# Designing a minibinder against an Arenimonas Hsp90 ATPase activator homologue

The site posed a mixed chemical problem: aromatic side chains, which favor burial, lay among acidic ones, which are costly to bury without a polar partner. The target was the Activator of Hsp90 ATPase homologue 1/2-like C-terminal domain-containing protein from Arenimonas, possibly a single domain of it. All structures and outcomes below were computed, and none was checked by experiment.

Target sequence: MSATAAPPAREGQDELIIVRDFRAPRALVFRAWTDASMLPRWFCPEGCDLPFQRFDPRVGGSYRVCLRGRESGTEWWMQGEFLAIEPNERIVFTHVWDDVARRPDQDSVVTVTFSDTQGGTRMHFHQQRFASEFERDDHRGGWNSCFNRLEALVRH

Starting binder: DVIEMIRRLSDEQAEELAELLKKMVPKKKRDDVAKFFRKIYRKAKNSDDDDEIKKLLKEFRKKFEINGFFLRMLRRILRRNQ

Predicted structure:
């Protein structure tokens, strides 16, 4: 299990940067983000599952997912729109939970980029427009938990 | 503001959140996560020292590695009983 690179030099209080290295080809890591059949295996934190998805991974397409705590049964619904999909290189999408009032021009925006490394793939994850540092840090925990599952998924 | 949200919890709501938090951690950590959250809740109710409460919240997140849903659970509980 390879460790991520050093923390980013600068991260604003309303934005989140996660850099992860995967021992997998770039095309496979990218496919995990765009292949509906792969999402239930990693696009939920450890201890959760993904009982529902509507997923149209193309520019102008939308997604909607339910994340569910396996023991609690608590459901958290989120959705967004794909703004860019550049094969094997970059994905941009909006991100909003149902428990937040929707203002499309203020939805958070996720940008994911992929580059080659000697051992596989570097993924740079950037999410911005958080309402608070606490919300940003809460999302850091959730995304890192998902990415642990992604790492396990793509190594085999 | 997460501290204001915690202050708005009733004692019953705070216990409900403590029980939900237990379900989000391994069984061996359940008493500790509930105990730590109850400490945060009592401090928020009894003190205006937001800096101390922020430090406790950071320690809580680090110690129990809560996987990203604390704020979501807090919002759900506040809405359900409003």
């Amino acid at each position: 299990m390879s460790a991520t690179a050093a923390p980013p030099a600068r991260e604003g209080q309303d934005e989140l940067i996660i850099v992860r290295d995967f021992r997998a080809p770039r095309a496979l890591v990218f496919r995990a983000w765009t292949d509906a059949s792969m999402l239930p295996r990693w696009f939920c934190p450890e201890g959760c599952d993904l009982p529902f998805q509507r997923f149209d991974p193309r520019v102008g397409g939308s997604y909607r997912v339910c994340l569910r705590g396996r023991e609690s049964g608590t459901e958290w619904w989120m959705q967004g729109e794909f703004l860019a999909i550049e094969p094997n290189e970059r994905i941009v999408f909006t991100h909003v939970w149902d428990d937040v009032a929707r203002r499309p021009d203020q939805d958070s925006v996720v940008t994911v980029t992929f580059s080659d490394t000697q051992g596989g793939t570097r993924m740079h994850f950037h999410q911005q427009r958080f309402a608070s540092e606490f919300e940003r840090d809460d999302h850091r925990g959730g995304w890192n938990s998902c990415f642990n599952r992604l790492e396990a998924l793509v190594r085999h | 503001d997460v501290i204001e949200m915690i202050r708005r919890l009733s004692d019953e709501q705070a216990e409900e959140l403590a029980e939900l938090l237990k379900k989000m951690v391994p069984k061996k950590k359940r008493d500790d996560v509930a105990k730590f959250f109850r400490k945060i809740y009592r401090k928020a109710k009894n003190s205006d020292d937001d800096d101390e409460i922020k430090k406790l919240l950071k320690e809580f997140r680090k110690k129990f590695e809560i996987n990203g849903f604390f704020l979501r659970m807090l919002r759900r509980i506040l809405r359900r009983n409003q």

The 82-residue binder met the target mainly through helix 4, helix 5 and the loop between them. Every mutation was in the binder, and each mutant was made from and compared with the incumbent, the best design up to that point.

1. Phenylalanine in place of Arg72, lysine in place of Arg76 and leucine in place of Arg79 sent predicted binding far down from the starting design. In helix 5, Arg72 had lain against the target's Trp76 and Trp97 and formed salt bridges with its Asp99 and Glu135, while Arg76 had hydrogen-bonded to the target's Glu75 backbone. Arg79 had only grazed the surface. The mutant could not be placed reliably, so the cause remained unclear.

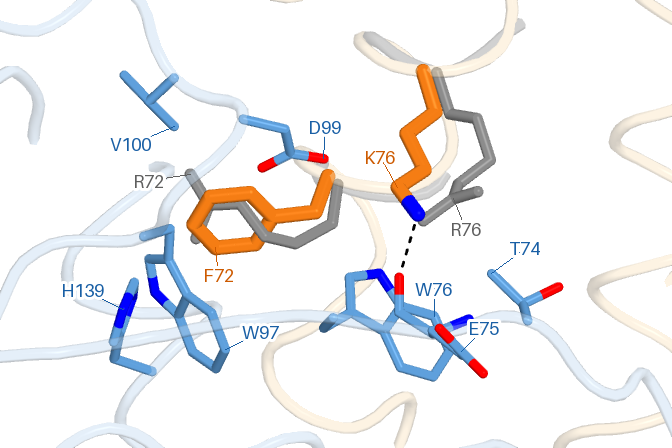
Phenylalanine in place of Arg72 and lysine in place of Arg76 near the target's Glu75, Trp76, Trp97 and Asp99, with old side chains gray, new ones orange and target residues blue. Each close-up shows one of several predicted models, with close polar atoms joined by dashes; a bond that most other predictions lack is treated as absent in the text.

2. Here glutamine in place of Arg76 raised predicted binding. It gave up packing against the target's Thr74, kept the hydrogen bond to the Glu75 backbone and added one to the target's Trp76. The shorter, neutral amide may have fitted the polar groups of this strand better. The mutant became the incumbent.

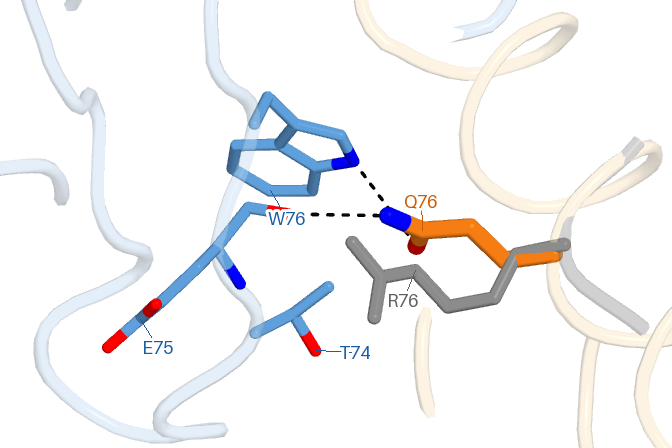
Glutamine in place of Arg76, with the target's Thr74, Glu75 and Trp76.

3. With histidine in place of Arg61, the binder's modelled hold tightened. This helix 4 position still lay against the target's Phe134 and Asp137, but traded a salt bridge with Asp138 for packing and a hydrogen bond. The binder's Lys58 gained salt bridges with the target's Glu133 and Asp137, although it also neared the like-charged Arg136, and the binder's Arg75 lost its bridge to the target's Glu135. A more compact side chain may have let the helices settle together. Histidine was carried forward.

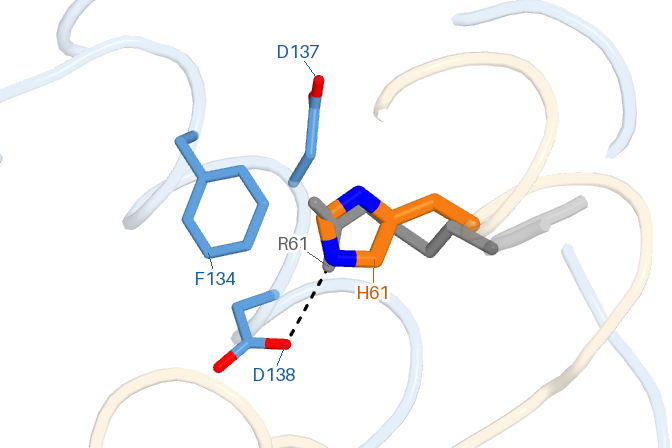
Histidine in place of Arg61, with the target's Phe134, Asp137 and Asp138.

4. Asparagine in place of Ile66, leucine in place of Phe69 and leucine in place of Arg72 moved predicted binding up. In the loop, Asn66 brushed the target's Gly141 and Ser145. Leu69 reached only the target's Trp76, whereas phenylalanine had also covered Pro45, Cys48, Leu67 and Trp97. Leu72 kept both tryptophans without arginine's salt bridges, perhaps because a nonpolar group was cheaper to bury there, and the binder's Met24 picked up the target's Cys48. No mutation could be credited alone, and all three entered the incumbent.

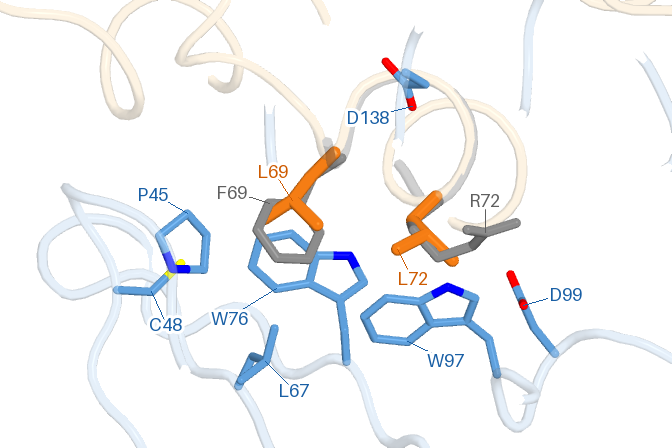
Leucine in place of both Phe69 and Arg72, with the target's Pro45, Cys48, Leu67, Trp76, Trp97 and Asp99.

5. Here glutamine in place of Leu20, arginine in place of Glu65, methionine in place of Leu69 and tyrosine in place of Phe70 lowered predicted binding sharply. Positions 20 and 65 lost only glancing contacts, and Met69 added the target's Trp97. Tyr70, in helix 5, kept its backbone hydrogen bond to the target's Asp138 but packed against that residue instead of Phe134. Losing the aromatic pairing was a plausible cause, though it was not isolated.

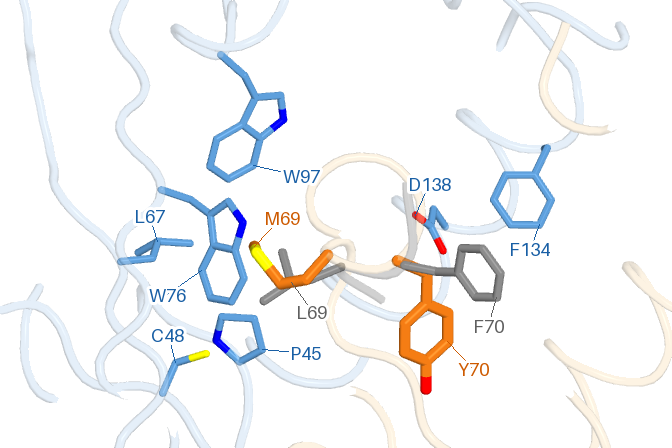
Methionine in place of Leu69 and tyrosine in place of Phe70, with the target's Trp76, Trp97, Phe134 and Asp138.

6. With tryptophan in place of Met73, the predicted hold loosened. Methionine had rested on the target's Trp76 from helix 5, and the larger ring spread onto its Ser72 and Thr74 as well. The binder's Asn67 regained the target's Pro45, but Lys23 and Met24 in helix 2 lost their packing contacts. The extra bulk may have pushed that helix away.

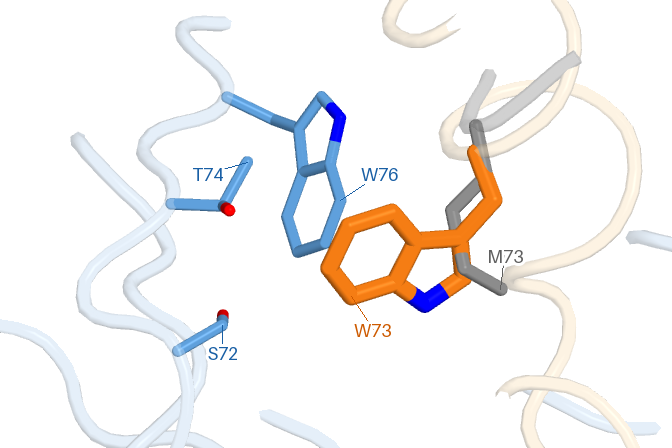
Tryptophan in place of Met73, with the target's Ser72, Thr74 and Trp76.

7. Proline in place of Arg75 brought predicted binding far below the incumbent's. A salt bridge with the target's Asp99 gave way to simple packing, and a new hydrogen bond from the binder's Gln76 to that aspartate did not compensate. Proline lacks a backbone amide hydrogen, so it probably also strained helix 5.

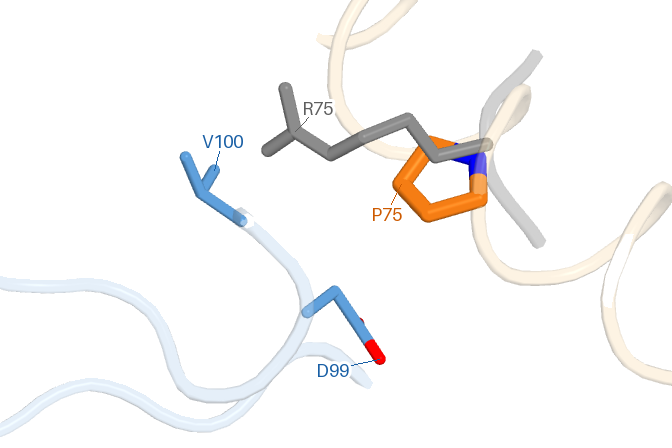
Proline in place of Arg75, with the target's Asp99 and Val100.

8. Here arginine in place of Leu71 cut predicted binding steeply. The backbone hydrogen bond from this helix 5 position to the target's Asp138 survived, but packing against Phe134 and Glu135 disappeared. Arginine formed no salt bridge despite the nearby acids, which suggested that the position needed a nonpolar shape.

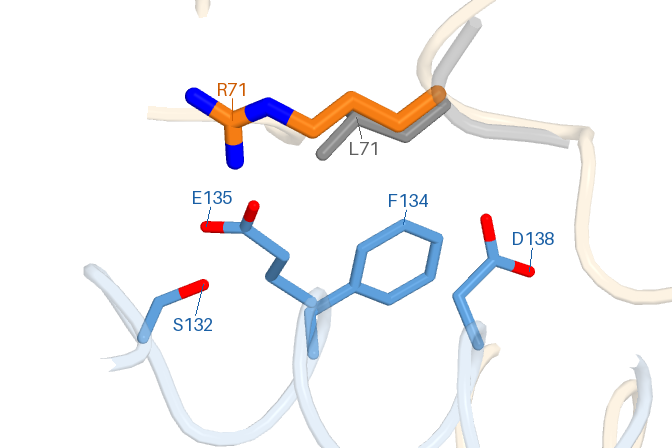
Arginine in place of Leu71, with the target's Phe134, Glu135 and Asp138.

9. With isoleucine in place of Val2, alanine in place of Leu20 and valine in place of Met73, the computed hold weakened. Ile2 in helix 1 still met the target's Phe134, and Val73 still met its Trp76. Ala20 lost a faint contact with the target's Ser72 and Thr74, and the neighboring binder residues Lys23 and Met24 also lost packing. The smaller side chains may have left gaps around helix 2, but the contacts did not settle the matter.

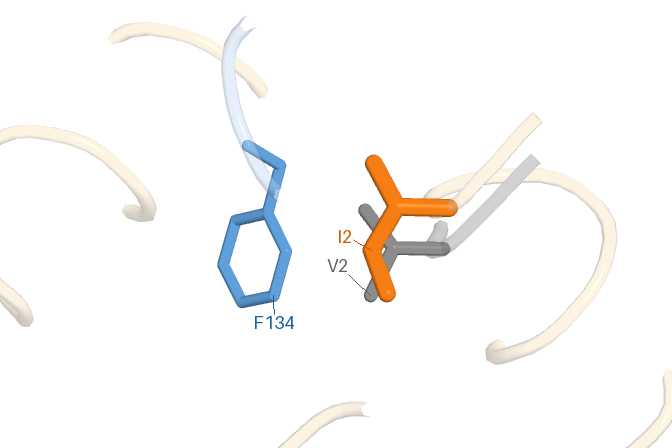
Isoleucine in place of Val2, with the target's Phe134.

10. Phenylalanine in place of Leu20, lysine in place of Leu57, phenylalanine in place of Gly68 and glutamate in place of Gln76 drove predicted binding far down. No dependable bound structure emerged. Leu57 had packed against the target's Phe134, and Gly68 had sat near its Asp138, Gly141 and Gly142, where a ring might not fit. Glu76 also added negative charge to a face that met an acidic surface. Any of these could have contributed.

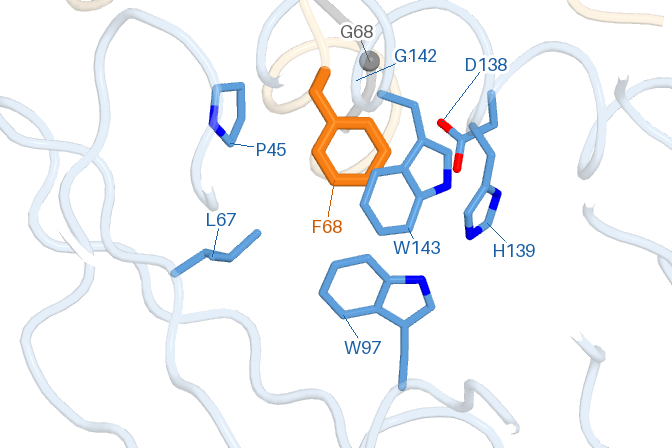
Phenylalanine in place of Gly68, with the target's Pro45, Trp97, Asp138, His139, Gly142 and Trp143.

11. Here phenylalanine in place of Leu69 kept predicted binding about steady, and the incumbent stayed. The ring again covered the target's Pro45, Cys48, Leu67 and Trp97 along with Trp76, while the binder's Met24 lost Cys48. Broader contact thus brought no clear advantage. This reversal suggested that the gain in mutant 4 had come from Asn66, Leu72 or both.

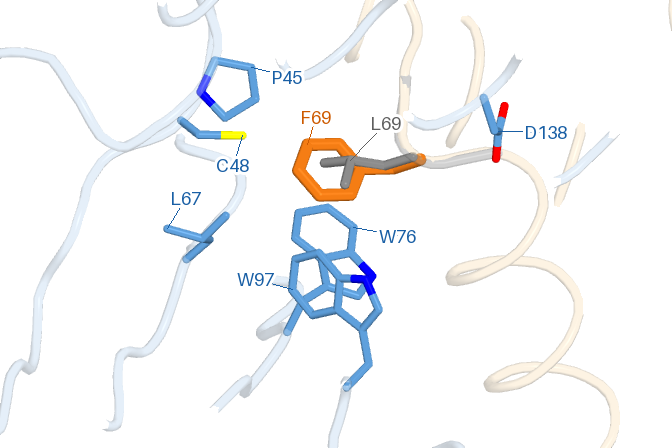
Phenylalanine in place of Leu69, with the target's Pro45, Cys48, Leu67, Trp76 and Trp97.

12. With tryptophan in place of Asn66, tyrosine in place of Leu72 and tyrosine in place of Met73, the predicted hold loosened greatly. Trp66 only skimmed the target. Tyr72 kept the target's Trp76 and Trp97 and added hydrogen bonds to Asp98 and the Trp77 backbone, but Tyr73 left Trp76 for Thr74. The whole binder shifted, probably because the added rings could not all be accommodated.

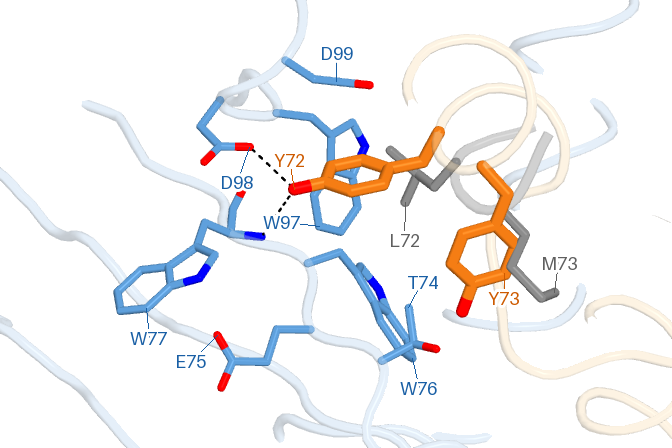
Tyrosine in place of both Leu72 and Met73, with the target's Thr74, Trp76, Trp77, Trp97 and Asp98.

13. Leucine in place of His61, glycine in place of Glu65, phenylalanine in place of Leu69 and arginine in place of Gln76 moved predicted binding up. Leu61 kept histidine's packing without its hydrogen bond, Gly65 removed a charge from the loop, and Phe69 spanned the target's Pro45, Leu67, Trp76 and Trp97. The binder's Asn66 gained a backbone hydrogen bond to the target's Ser145. Arg76 kept its bond to the target's Glu75 backbone and took over the Asp99 salt bridge from the binder's Arg75. Arginine may have suited position 76 better than at the start because Arg72 no longer occupied that aspartate. The effects could not be separated, and all four mutations were carried forward.

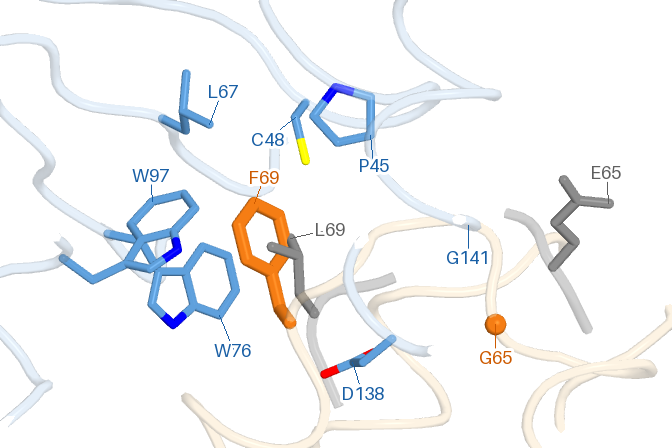
Phenylalanine in place of Leu69 and glycine in place of Glu65, with the target's Pro45, Leu67, Trp76, Trp97 and Gly141.

14. Here glycine in place of Leu57, methionine in place of Phe69 and tyrosine in place of Arg76 left predicted binding about level, and the incumbent stood. Gly57 hardly reached the target's Phe134, Met69 exchanged the target's Leu67 and Trp97 for Cys48, and Tyr76 traded its polar bonds for packing on Thr74. New contacts may have offset these losses, including a backbone hydrogen bond from the binder's Leu72 to the target's Trp76.

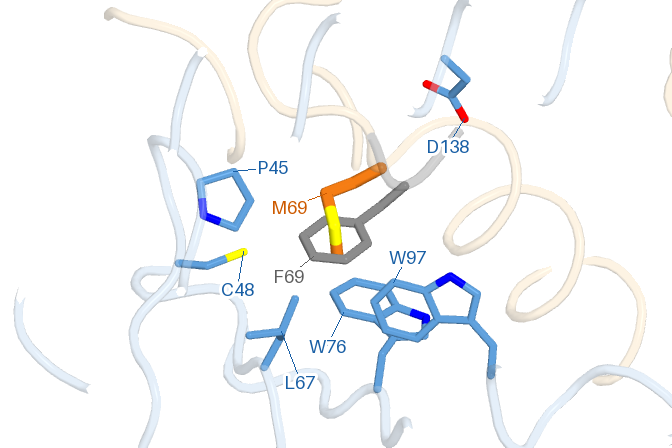
Methionine in place of Phe69, with the target's Pro45, Cys48, Leu67, Trp76 and Trp97.

15. With histidine in place of Arg75, histidine in place of Arg76 and asparagine in place of Arg79, the modelled hold slackened. Position 75 remained marginal. His76 leaned on the target's Trp76 but lost the bonds to Glu75 and Asp99, and Asn79 lost arginine's hydrogen bond to the Asp99 backbone. Stripping so much positive charge from beside an acidic loop was a likely cause.

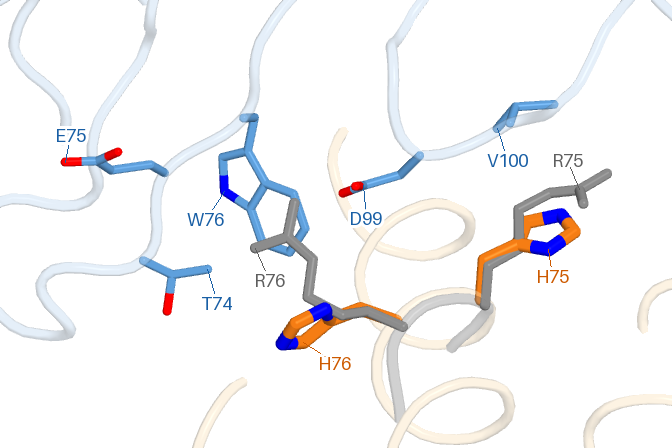
Histidine in place of both Arg76 and Arg75, with the target's Glu75, Trp76, Asp99 and Val100.

16. Histidine in place of Gly68, valine in place of Phe69 and tyrosine in place of Arg75 took predicted binding far down. Gly68 had lain near the target's Asp138 and Gly142, Phe69 had covered its tryptophan patch, and Arg75 had been peripheral. The binding position was too uncertain to yield contacts. As in mutant 10, a ring at position 68 may have crowded the target's helix, but neither mutant tested this alone.

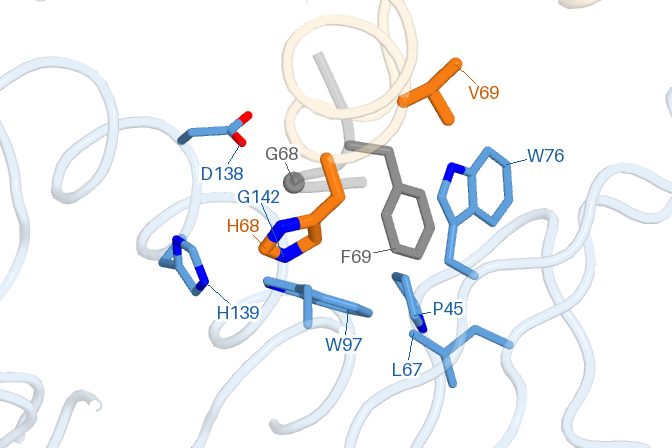
Valine in place of Phe69 and histidine in place of Gly68, with the target's Pro45, Leu67, Trp76, Trp97, Asp138 and Gly142.

The best design was mutant 13, with a confidently modelled interface and far better predicted binding than the start. Its net changes were leucine in place of Arg61, glycine in place of Glu65, asparagine in place of Ile66 and leucine in place of Arg72.

Final binder: DVIEMIRRLSDEQAEELAELLKKMVPKKKRDDVAKFFRKIYRKAKNSDDDDEIKKLLKEFLKKFGNNGFFLLMLRRILRRNQ

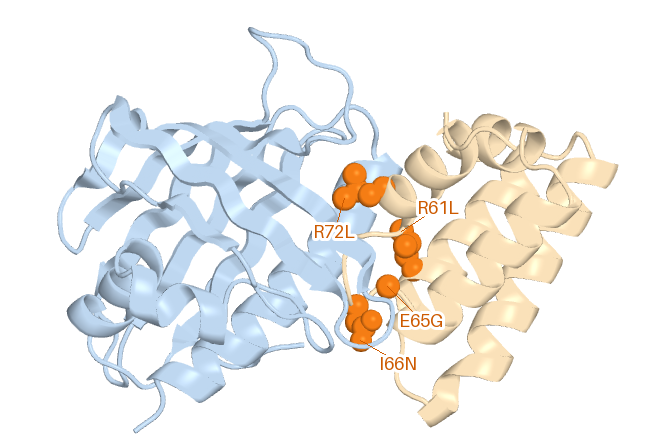
The whole final complex, with the target pale blue, the binder pale orange and side chains that differ from the start as orange spheres.

The predictions favored nonpolar cover over two aromatic patches. Around the target's Phe134, this came from the binder's Val2, Leu57, Leu61, Phe70 and Leu71, with the backbones of the last two bonded to the target's Asp138. Leu71 had the clearest individual support. The target's Trp76 and Trp97 were covered by phenylalanine or leucine at binder position 69 and Leu72, with the flexible Met73 also resting on Trp76.

At the rim, the predictions favored a hydrogen-bond donor at binder position 76 for the target's Glu75 backbone, and arginine within reach of its Asp99. They disfavored arginine at binder position 71, proline at 75 and tryptophan at 73. On the weaker evidence of combined mutations, they also argued against rings at 68, tyrosine at 70 and removing the arginines at 75, 76 and 79 together.